Scientist: The target is acyl carrier protein from Bacillaceae: MEINNECFIKILKQFVKQDIEDNWETNLGDLGIDSMASIEVLLEIEENYNISFPDELLTADTFSSAKSLWESLELLLVNEGSENEGIV

The starting nanobody, numbered sequentially, is: QVQLQESGGGLVQPGGSLRLSCTASESIDSAYRIGWYRQISGKERELVARIRIVNDRTDYSDSVKGRFTITRDNTKNTVYLQMNSLKRGDTAVYYCNAIYFKGGNVEAIWGQGTQVTVSS

Modelled complex:
């Protein structure tokens, strides 16, 4: 893991009161993230990291937990090298 | 279920233009993102262009930048791909794709495709 997740965690903290690191694998719906919040999280991620999720990654499984969402994002960041817009 | 219908494909000479249409069975105002992919014979489907509906942010593949333009008309529930300066390498089946968030779910919807052939 070469890419830190501080920006990602900061984004999720806007929508979740619980500690993200303690709830890394907890279902995001159980943490209070509904469909509207999921849209806002996705928008914030794409804007802050200056990336666009490929359609095949926009699934219920990807949005199931902070872990699954981060792993999908991390894969994109490694492949694109789009660190200029995110936290470096 | 949201359905997507592509149209506007056809045969065109190199240097020519075509405009593709993708019409949705529901309002595109509720989509997160709509775009176009193409499949060149014998290759994997690849992104051509897409538009994020909330803020009109667009992404284009490098191979089409400056030649293709994606736009939308919400009154017709339609997204367009204007293809200019077409090249033989643009020959492919073009597919529309849309991402919707409905009922707490993320849904990816695909059209059936429209053929574009660039040949003299």
């Amino acid at each position: 893991m070469e890419i830190n997740n501080e920006c990602f965690i900061k984004i999720l903290k806007q929508f979740v009161k619980q500690d993200i690191e303690d709830n890394w694998e907890t279902n995001l719906g159980d943490l209070g993230i509904d469909s509207m919040a999921s849209i806002e999280v996705l928008l914030e991620i794409e804007e802050n990291y200056n990336i666009s999720f490929p359609d095949e990654l926009l699934t219920a499984d990807t949005f199931s937990s902070a872990k699954s969402l981060w792993e999908s994002l991390e894969l994109l960041l490694v492949n694109e090298g789009s660190e200029n817009e995110g936290i470096v | 279920q949201v359905q997507l219908q592509e149209s506007g494909g056809g045969l065109v000479q190199p240097g020519g233009s075509l405009r593709l249409s993708c019409t949705a069975s529901e309002s595109i105002d509720s989509a997160y993102r709509i775009g176009w992919y193409r499949q060149i014979s014998g290759k994997e489907r690849e992104l051509v262009a897409r538009i994020r509906i909330v803020n009109d942010r667009t992404d284009y593949s490098d191979s089409v930048k400056g030649r293709f333009t994606i736009t939308r008309d919400n009154t017709k529930n339609t997204v367009y791909l204007q293809m200019n300066s077409l090249k033989r390498g643009d020959t492919a089946v073009y597919y529309c794709n849309a991402i919707y968030f409905k009922g707490g779910n993320v849904e990816a919807i695909w059209g059936q495709g429209t053929q574009v052939t660039v040949s003299s």

Every structure and binding outcome here is computed; none is measured.

True or false: R33W in CDR1 with R50P in CDR2 would cost the binder some binding.

Colleague: True, predicted binding falls sharply. Arg33 forms salt bridges with the target's Glu46 and Asp55, and Arg50 hydrogen-bonds to the backbone of its Ser52 and Phe53. The substitutions remove both positive charges, and no reliable pose emerges. The starting design remains our reference, the one to build on.

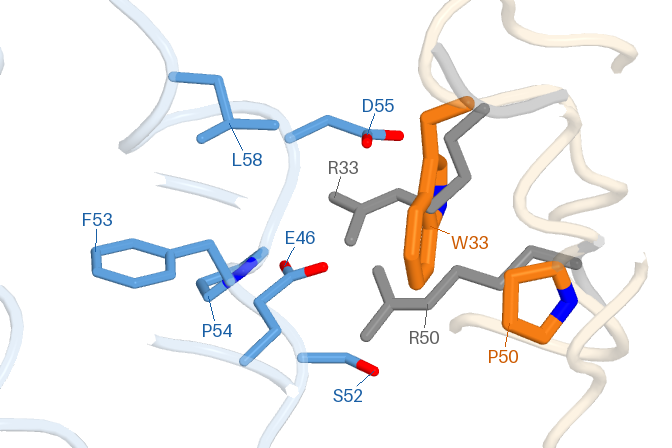
R33W and R50P overlaid on the earlier pose near target Glu46, Phe53 and Asp55, with old side chains gray, new ones orange and target residues blue. Only one of the repeated predictions is pictured each time, with dashes for its possible hydrogen bonds; a bond that most other predictions lack is treated as absent in the text.

Scientist: What happens to binding with Y32F in CDR1 plus R50Q?

Colleague: It likely drops steeply. Tyr32 lies against the target's Ile39 and Leu42 and hydrogen-bonds to Glu46. Phenylalanine lacks that hydroxyl, but Arg50 changes too, and with no dependable pose I can't divide the blame.

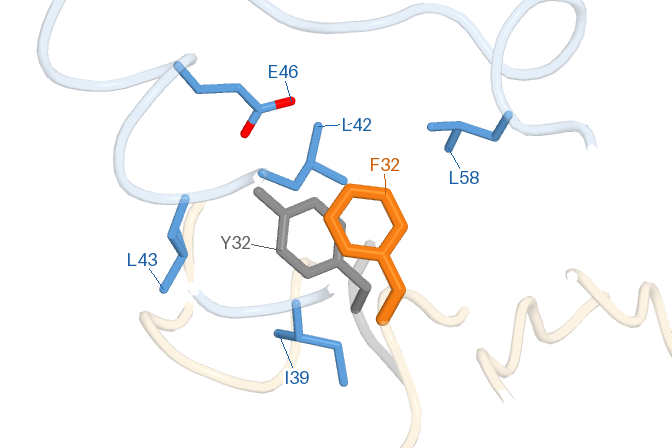
Y32F beside target Ile39, Leu42 and Glu46.

Scientist: I'm tempted to drop G104T, in CDR3. Would I miss a better binder?

Colleague: Yes, keep it; it is predicted to bind better. Gly104 offers just a backbone hydrogen bond to the target's Ser35. Threonine nestles against target Leu28, Ile33 and Phe63, apparently filling a hydrophobic hollow, while the backbones of binder Phe101 and Gly103 gain bonds to Ser35 and Ser38. This becomes the reference.

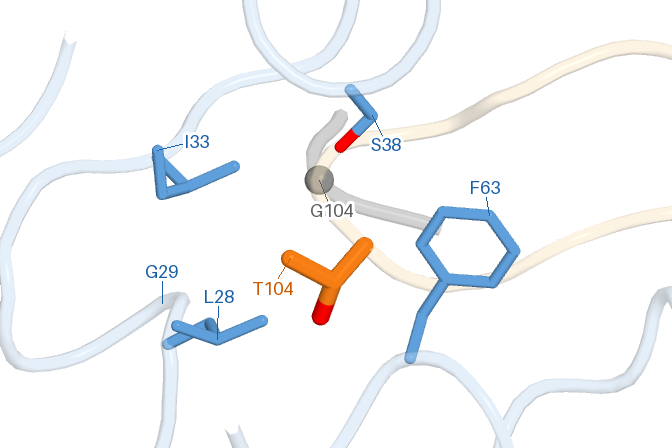
G104T near target Leu28, Ile33 and Phe63, with the old binder overlaid on the new pose.

Scientist: Would you expect T104G with neighboring N105D to loosen the hold?

Colleague: Yes, the modelled hold loosens. Glycine gives up threonine's packing, and Gly103 loses its bond to target Ser38. Asn105 only grazes the target's Ala60, and aspartate makes no lasting contact, so I suspect the reversion.

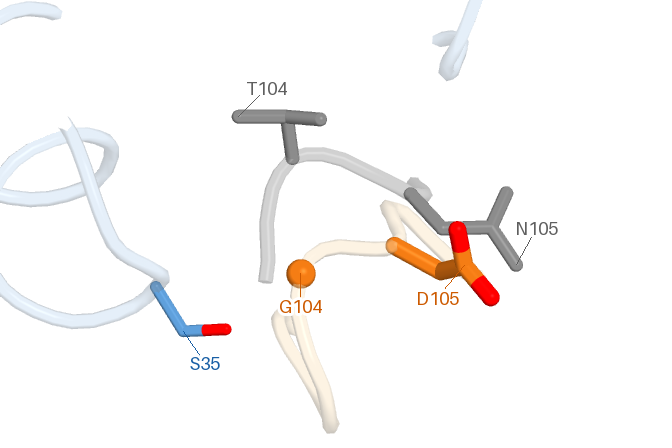
T104G and N105D near target Ser35, with the old binder overlaid on the new pose.

Scientist: Explain briefly how D29L in CDR1 with N55R in CDR2 changes binding.

Colleague: Predicted binding stays about the same, so neither is kept. Leu29 just brushes the target's Met36. Arg55 forms salt bridges with target Glu40, Glu44 and Glu47, but the binder's Arg33 loses its bridge to Glu46, and Arg52 its bridge to Glu47.

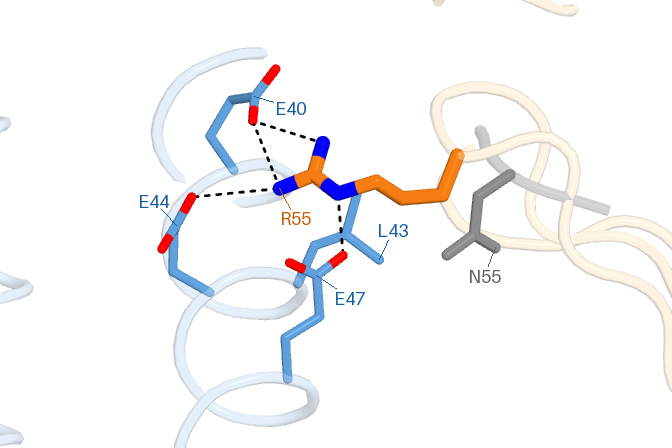
N55R among target Glu40, Leu43, Glu44 and Glu47.

Scientist: True or false: T104R with V106F, both in CDR3, would cost binding.

Colleague: True, the predicted loss is large, with no credible pose. Thr104 fits against the target's Leu28, Ile33 and Phe63, and Val106 against its Leu58, Thr59 and Phe63. Larger residues may crowd these sites, and arginine brings charge into greasy surroundings.

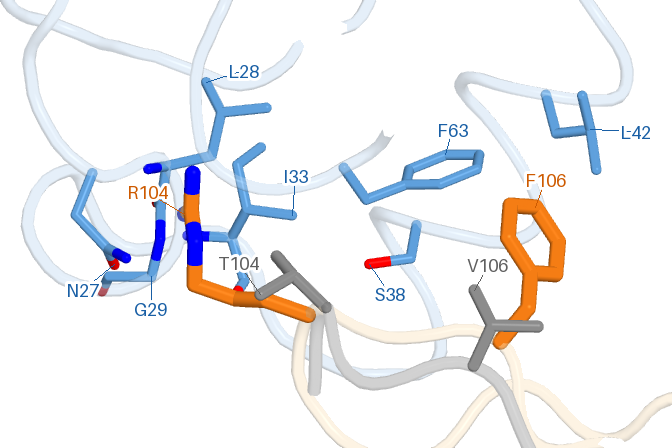
T104R and V106F overlaid on the earlier pose near target Leu28, Ile33 and Phe63.

Scientist: What happens with N55R alone?

Colleague: Binding likely stays put, as does the reference. Where asparagine hardly reaches the target, arginine again pairs with Glu40, Glu44 and Glu47. The binder's Arg33 and Arg52 again lose salt bridges, suggesting that charge pairs are being traded for little net gain.

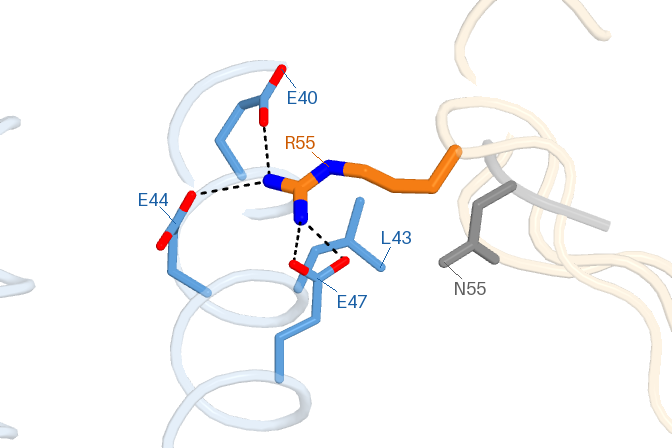
N55R facing target Glu40, Glu44 and Glu47.

Scientist: Would dropping F101V with T104F, in CDR3, mean missing a better binder?

Colleague: No, drop it; predicted binding declines steeply and the pose is uncertain. Phe101 covers the target's Ser35, Ser38, Ile39, Leu42 and Phe63. Valine probably can't span that surface, and a ring may overfill threonine's hollow. Either could be responsible.

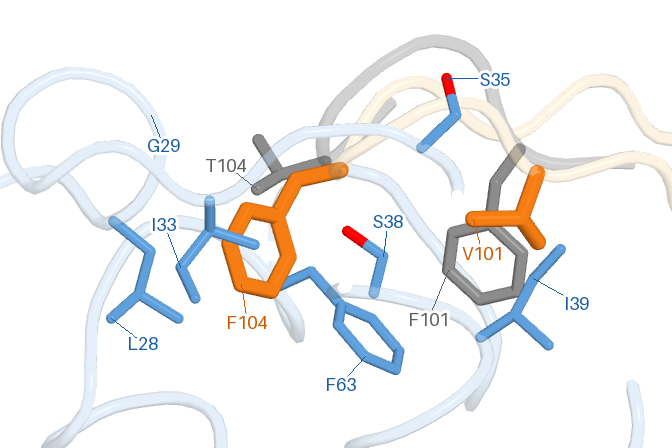
F101V and T104F overlaid on the earlier pose near target Ile33, Ile39 and Phe63.

Scientist: Would you expect K102S, also in CDR3, to loosen the hold?

Colleague: No, the computed hold is essentially unchanged. Lysine and serine both merely skim the target's Ser35, so this side chain seems to contribute little. We keep lysine.

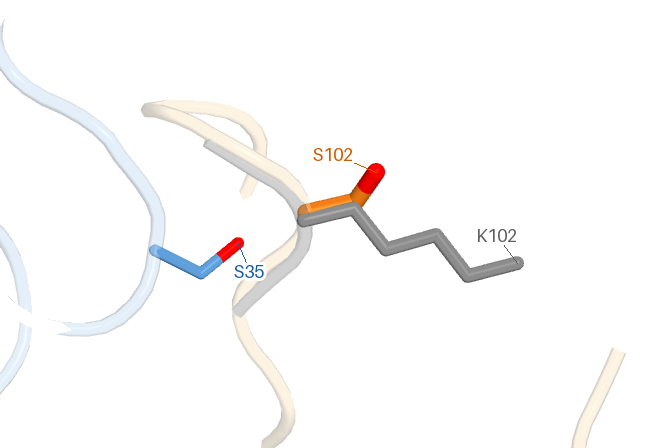
K102S beside target Ser35.

Scientist: How does Y32L with I99L, in CDR3, change binding?

Colleague: It erodes predicted binding. Leu32 still reaches the target's Leu42 but loses tyrosine's contacts with Ile39 and Leu43 and its hydrogen bond to Glu46. Ile99 rests on target Leu58, whereas Leu99 only grazes Asp55. Hydrophobicity alone seems insufficient without the matching shape.

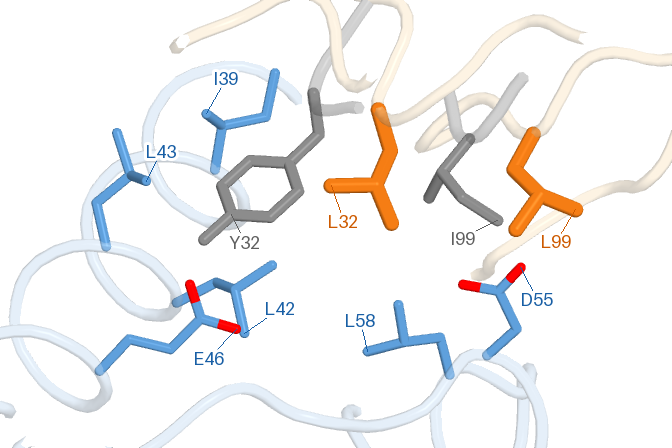
Y32L and I99L near target Leu42, Glu46, Asp55 and Leu58.

Scientist: True or false: R57N in CDR2 with G103P in CDR3 would cost binding.

Colleague: True, much of the predicted binding goes. Arg57 is only marginally in contact, but Gly103's backbone bonds to the target's Ser35 and Ser38. Proline, rigid and lacking an amide hydrogen, makes neither bond, and Thr104 slips off target Leu28 and Ile33. Proline is the likelier cause.

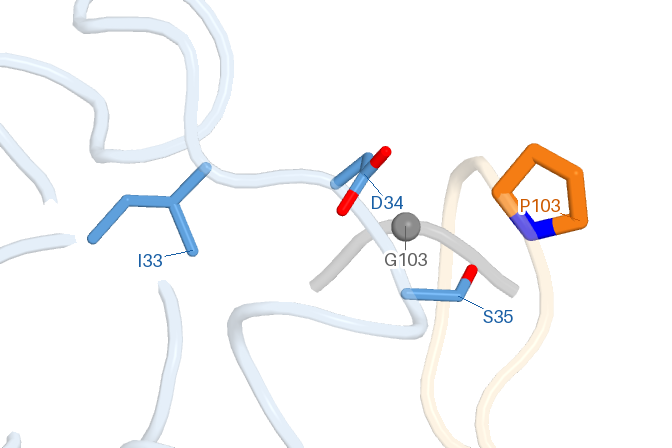
G103P beside target Ile33, Asp34 and Ser35.

Scientist: What happens with I99G plus T104W?

Colleague: Binding likely plummets, and no trustworthy pose remains. Glycine removes the side chain that meets the target's Leu58, while tryptophan is probably too big for the space by its Leu28, Ile33 and Phe63.

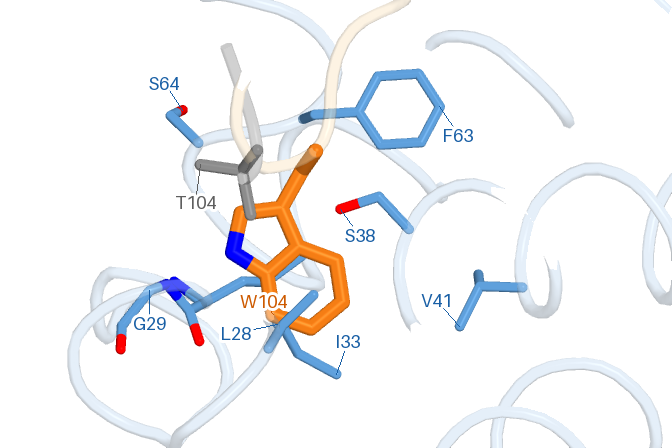
T104W overlaid on the earlier pose near target Leu28, Ile33 and Phe63.

Scientist: I'm tempted to skip I99L with G103L. Would I miss an improvement?

Colleague: No, predicted binding is far weaker, without a convincing pose. Leu99 may again miss the target's Leu58. Both designs that replace Gly103 fare badly, hinting that its close approach to target Ser35 and Ser38 leaves little room, though neither isolates it.

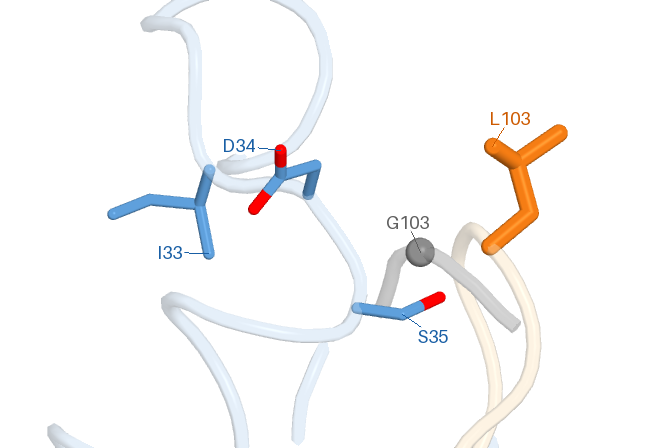
G103L near target Ile33, Asp34 and Ser35.

Scientist: Would you expect V54L with N55R, both in CDR2, to loosen the hold?

Colleague: No, it is predicted to tighten. Val54 contacts the target's Leu43; the longer leucine also reaches its Met36 and Ile39. Arg55 bridges to the same glutamates as before. Since N55R alone is neutral, leucine seems to tip the balance, perhaps with arginine's help. Both enter the reference.

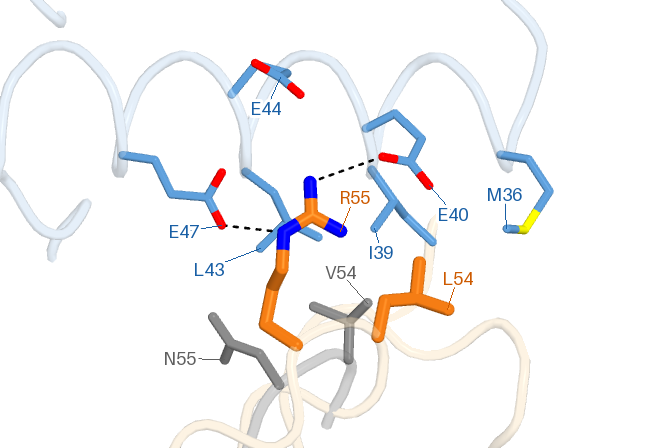
V54L and N55R against target Met36, Ile39, Leu43 and Glu47.

Scientist: Briefly, what does N105D do by itself?

Colleague: It leaves predicted binding about as is, and isn't adopted. Either residue scarcely meets the target's Ala60. That supports blaming T104G for the earlier paired loss.

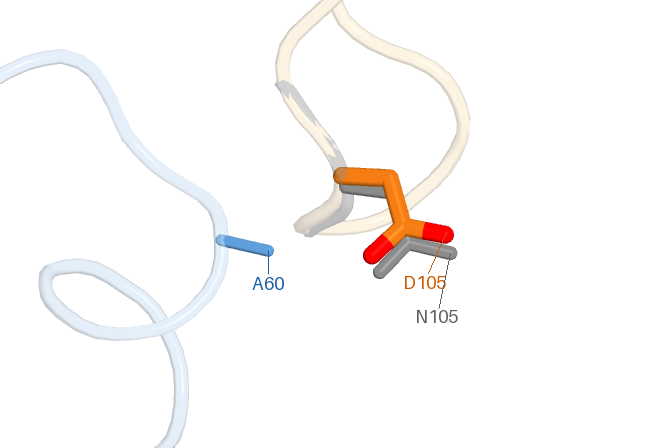
N105D beside target Ala60.

Scientist: True or false: T104G with V106T would cost binding.

Colleague: True, and heavily, by prediction. Thr106 adds hydrogen bonds to the backbone of target Leu58, Thr59 and Ala60, but Gly104 abandons Leu28 and Ile33, and Gly103 loses its bond to Ser38. The new bonds apparently can't make up for that.

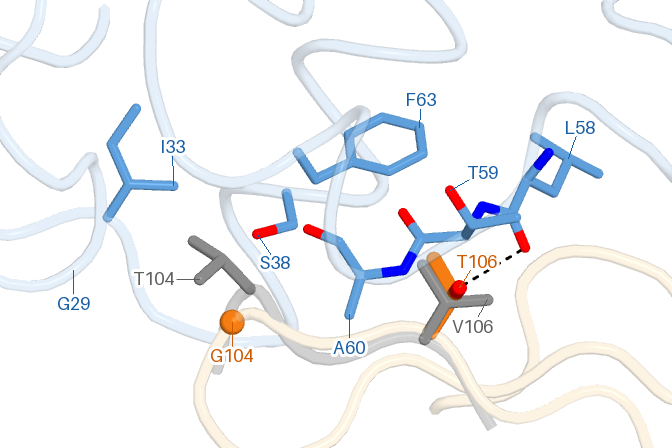
T104G and V106T near target Ile33, Leu58, Ala60 and Phe63.

Scientist: What happens with R50H plus V106L?

Colleague: Binding likely holds level, so the reference stands. By now Arg50 has no persistent target contact, and histidine has none either. Leucine covers the target's Leu58, Thr59 and Phe63 as valine does, so slightly more bulk seems tolerated there.

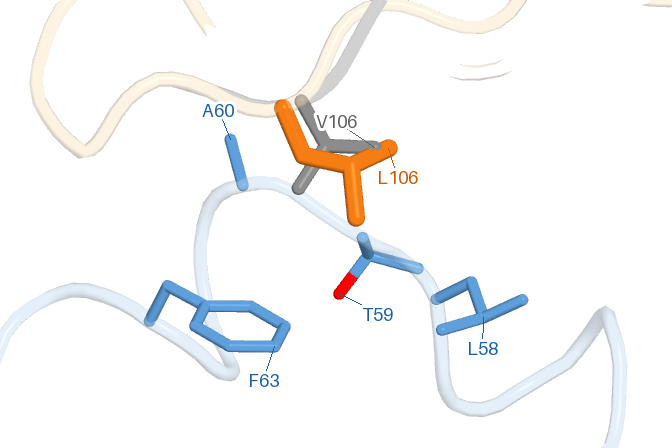
V106L against target Leu58, Thr59 and Phe63.

Scientist: Would dropping D29L with A108F, in CDR3, mean missing a better binder?

Colleague: Yes, keep it; predicted binding improves. Ala108 makes no lasting contact, but phenylalanine lies against the target's Asp55 and Leu58, while binder Ile99 lets go of Leu58. Leu29 again only brushes target Met36, so the ring is the likelier contributor, though it isn't tested alone. Both join the reference.

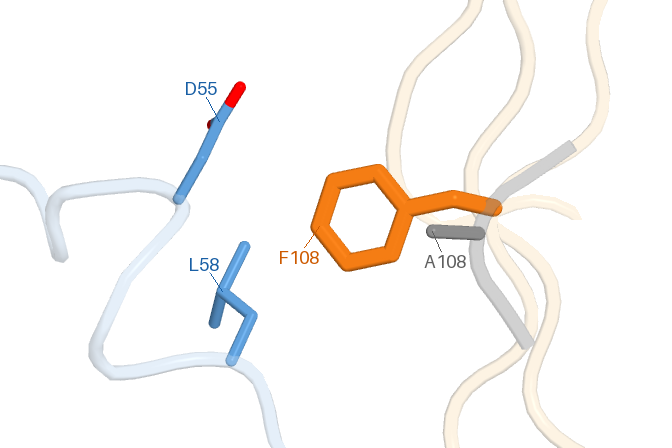
A108F against target Asp55 and Leu58.

Scientist: Would you expect N105D to loosen this reference's hold?

Colleague: No, the modelled hold is much the same. Position 105 still only skims the target's Ala60, and although binder Val106 loses touch with target Phe63, that makes little difference. Asparagine stays.

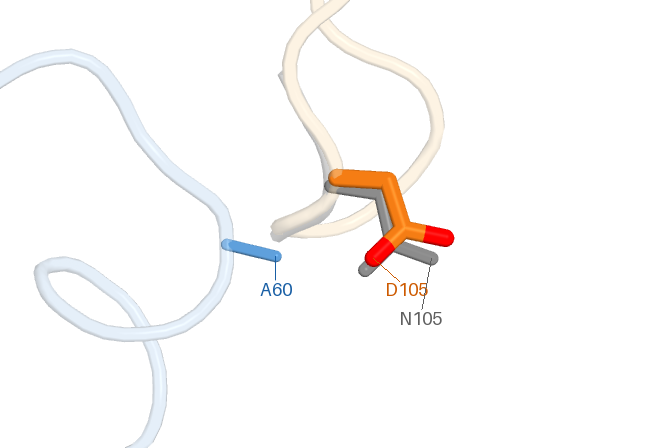
N105D next to target Ala60.

Scientist: Which design comes out best overall?

Colleague: The one carrying D29L, V54L, N55R, G104T and A108F. It has a confidently modelled interface and is predicted to bind far better than the start: QVQLQESGGGLVQPGGSLRLSCTASESILSAYRIGWYRQISGKERELVARIRILRDRTDYSDSVKGRFTITRDNTKNTVYLQMNSLKRGDTAVYYCNAIYFKGTNVEFIWGQGTQVTVSS

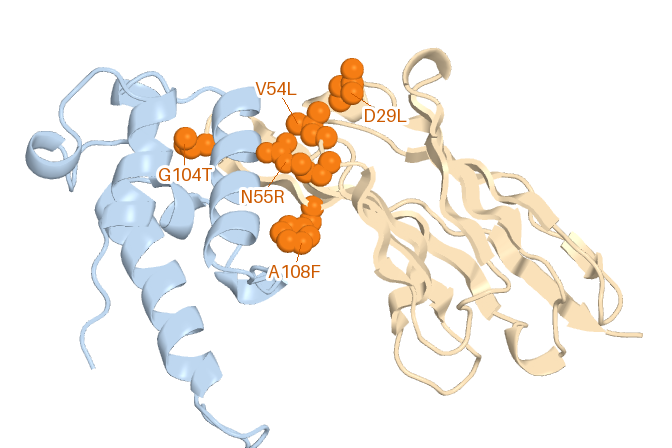
The final complex, target pale blue and binder pale orange, with side chains that differ from the start as orange spheres.

Scientist: So what does this target want from a binder?

Colleague: The predictions favor close hydrophobic packing bordered by positive charge. In CDR3, that means a small threonine at 104 against the target's Leu28, Ile33 and Phe63, and glycine at 103, bonding through its backbone to Ser35 and Ser38. Phenylalanine at 101 covers target Ile39 and Leu42, while valine or leucine at 106 and phenylalanine at 108 meet Leu58.

In the other loops, Tyr32 supplies both a ring and a hydrogen bond to target Glu46, and Leu54 reaches Ile39 and Leu43. The binder's Arg33 pairs with target Asp55, Arg52 with Glu46, and Arg55 with Glu40, Glu44 and Glu47, though adding that last charge alone brings no predicted gain. Positions 102 and 105 tolerate the substitutions tried.

The predictions argue against glycine or bulky residues at 104, replacing Gly103, shrinking Phe101, or removing Tyr32's hydroxyl or Arg33's charge, with the caution that these warnings come mostly from paired substitutions.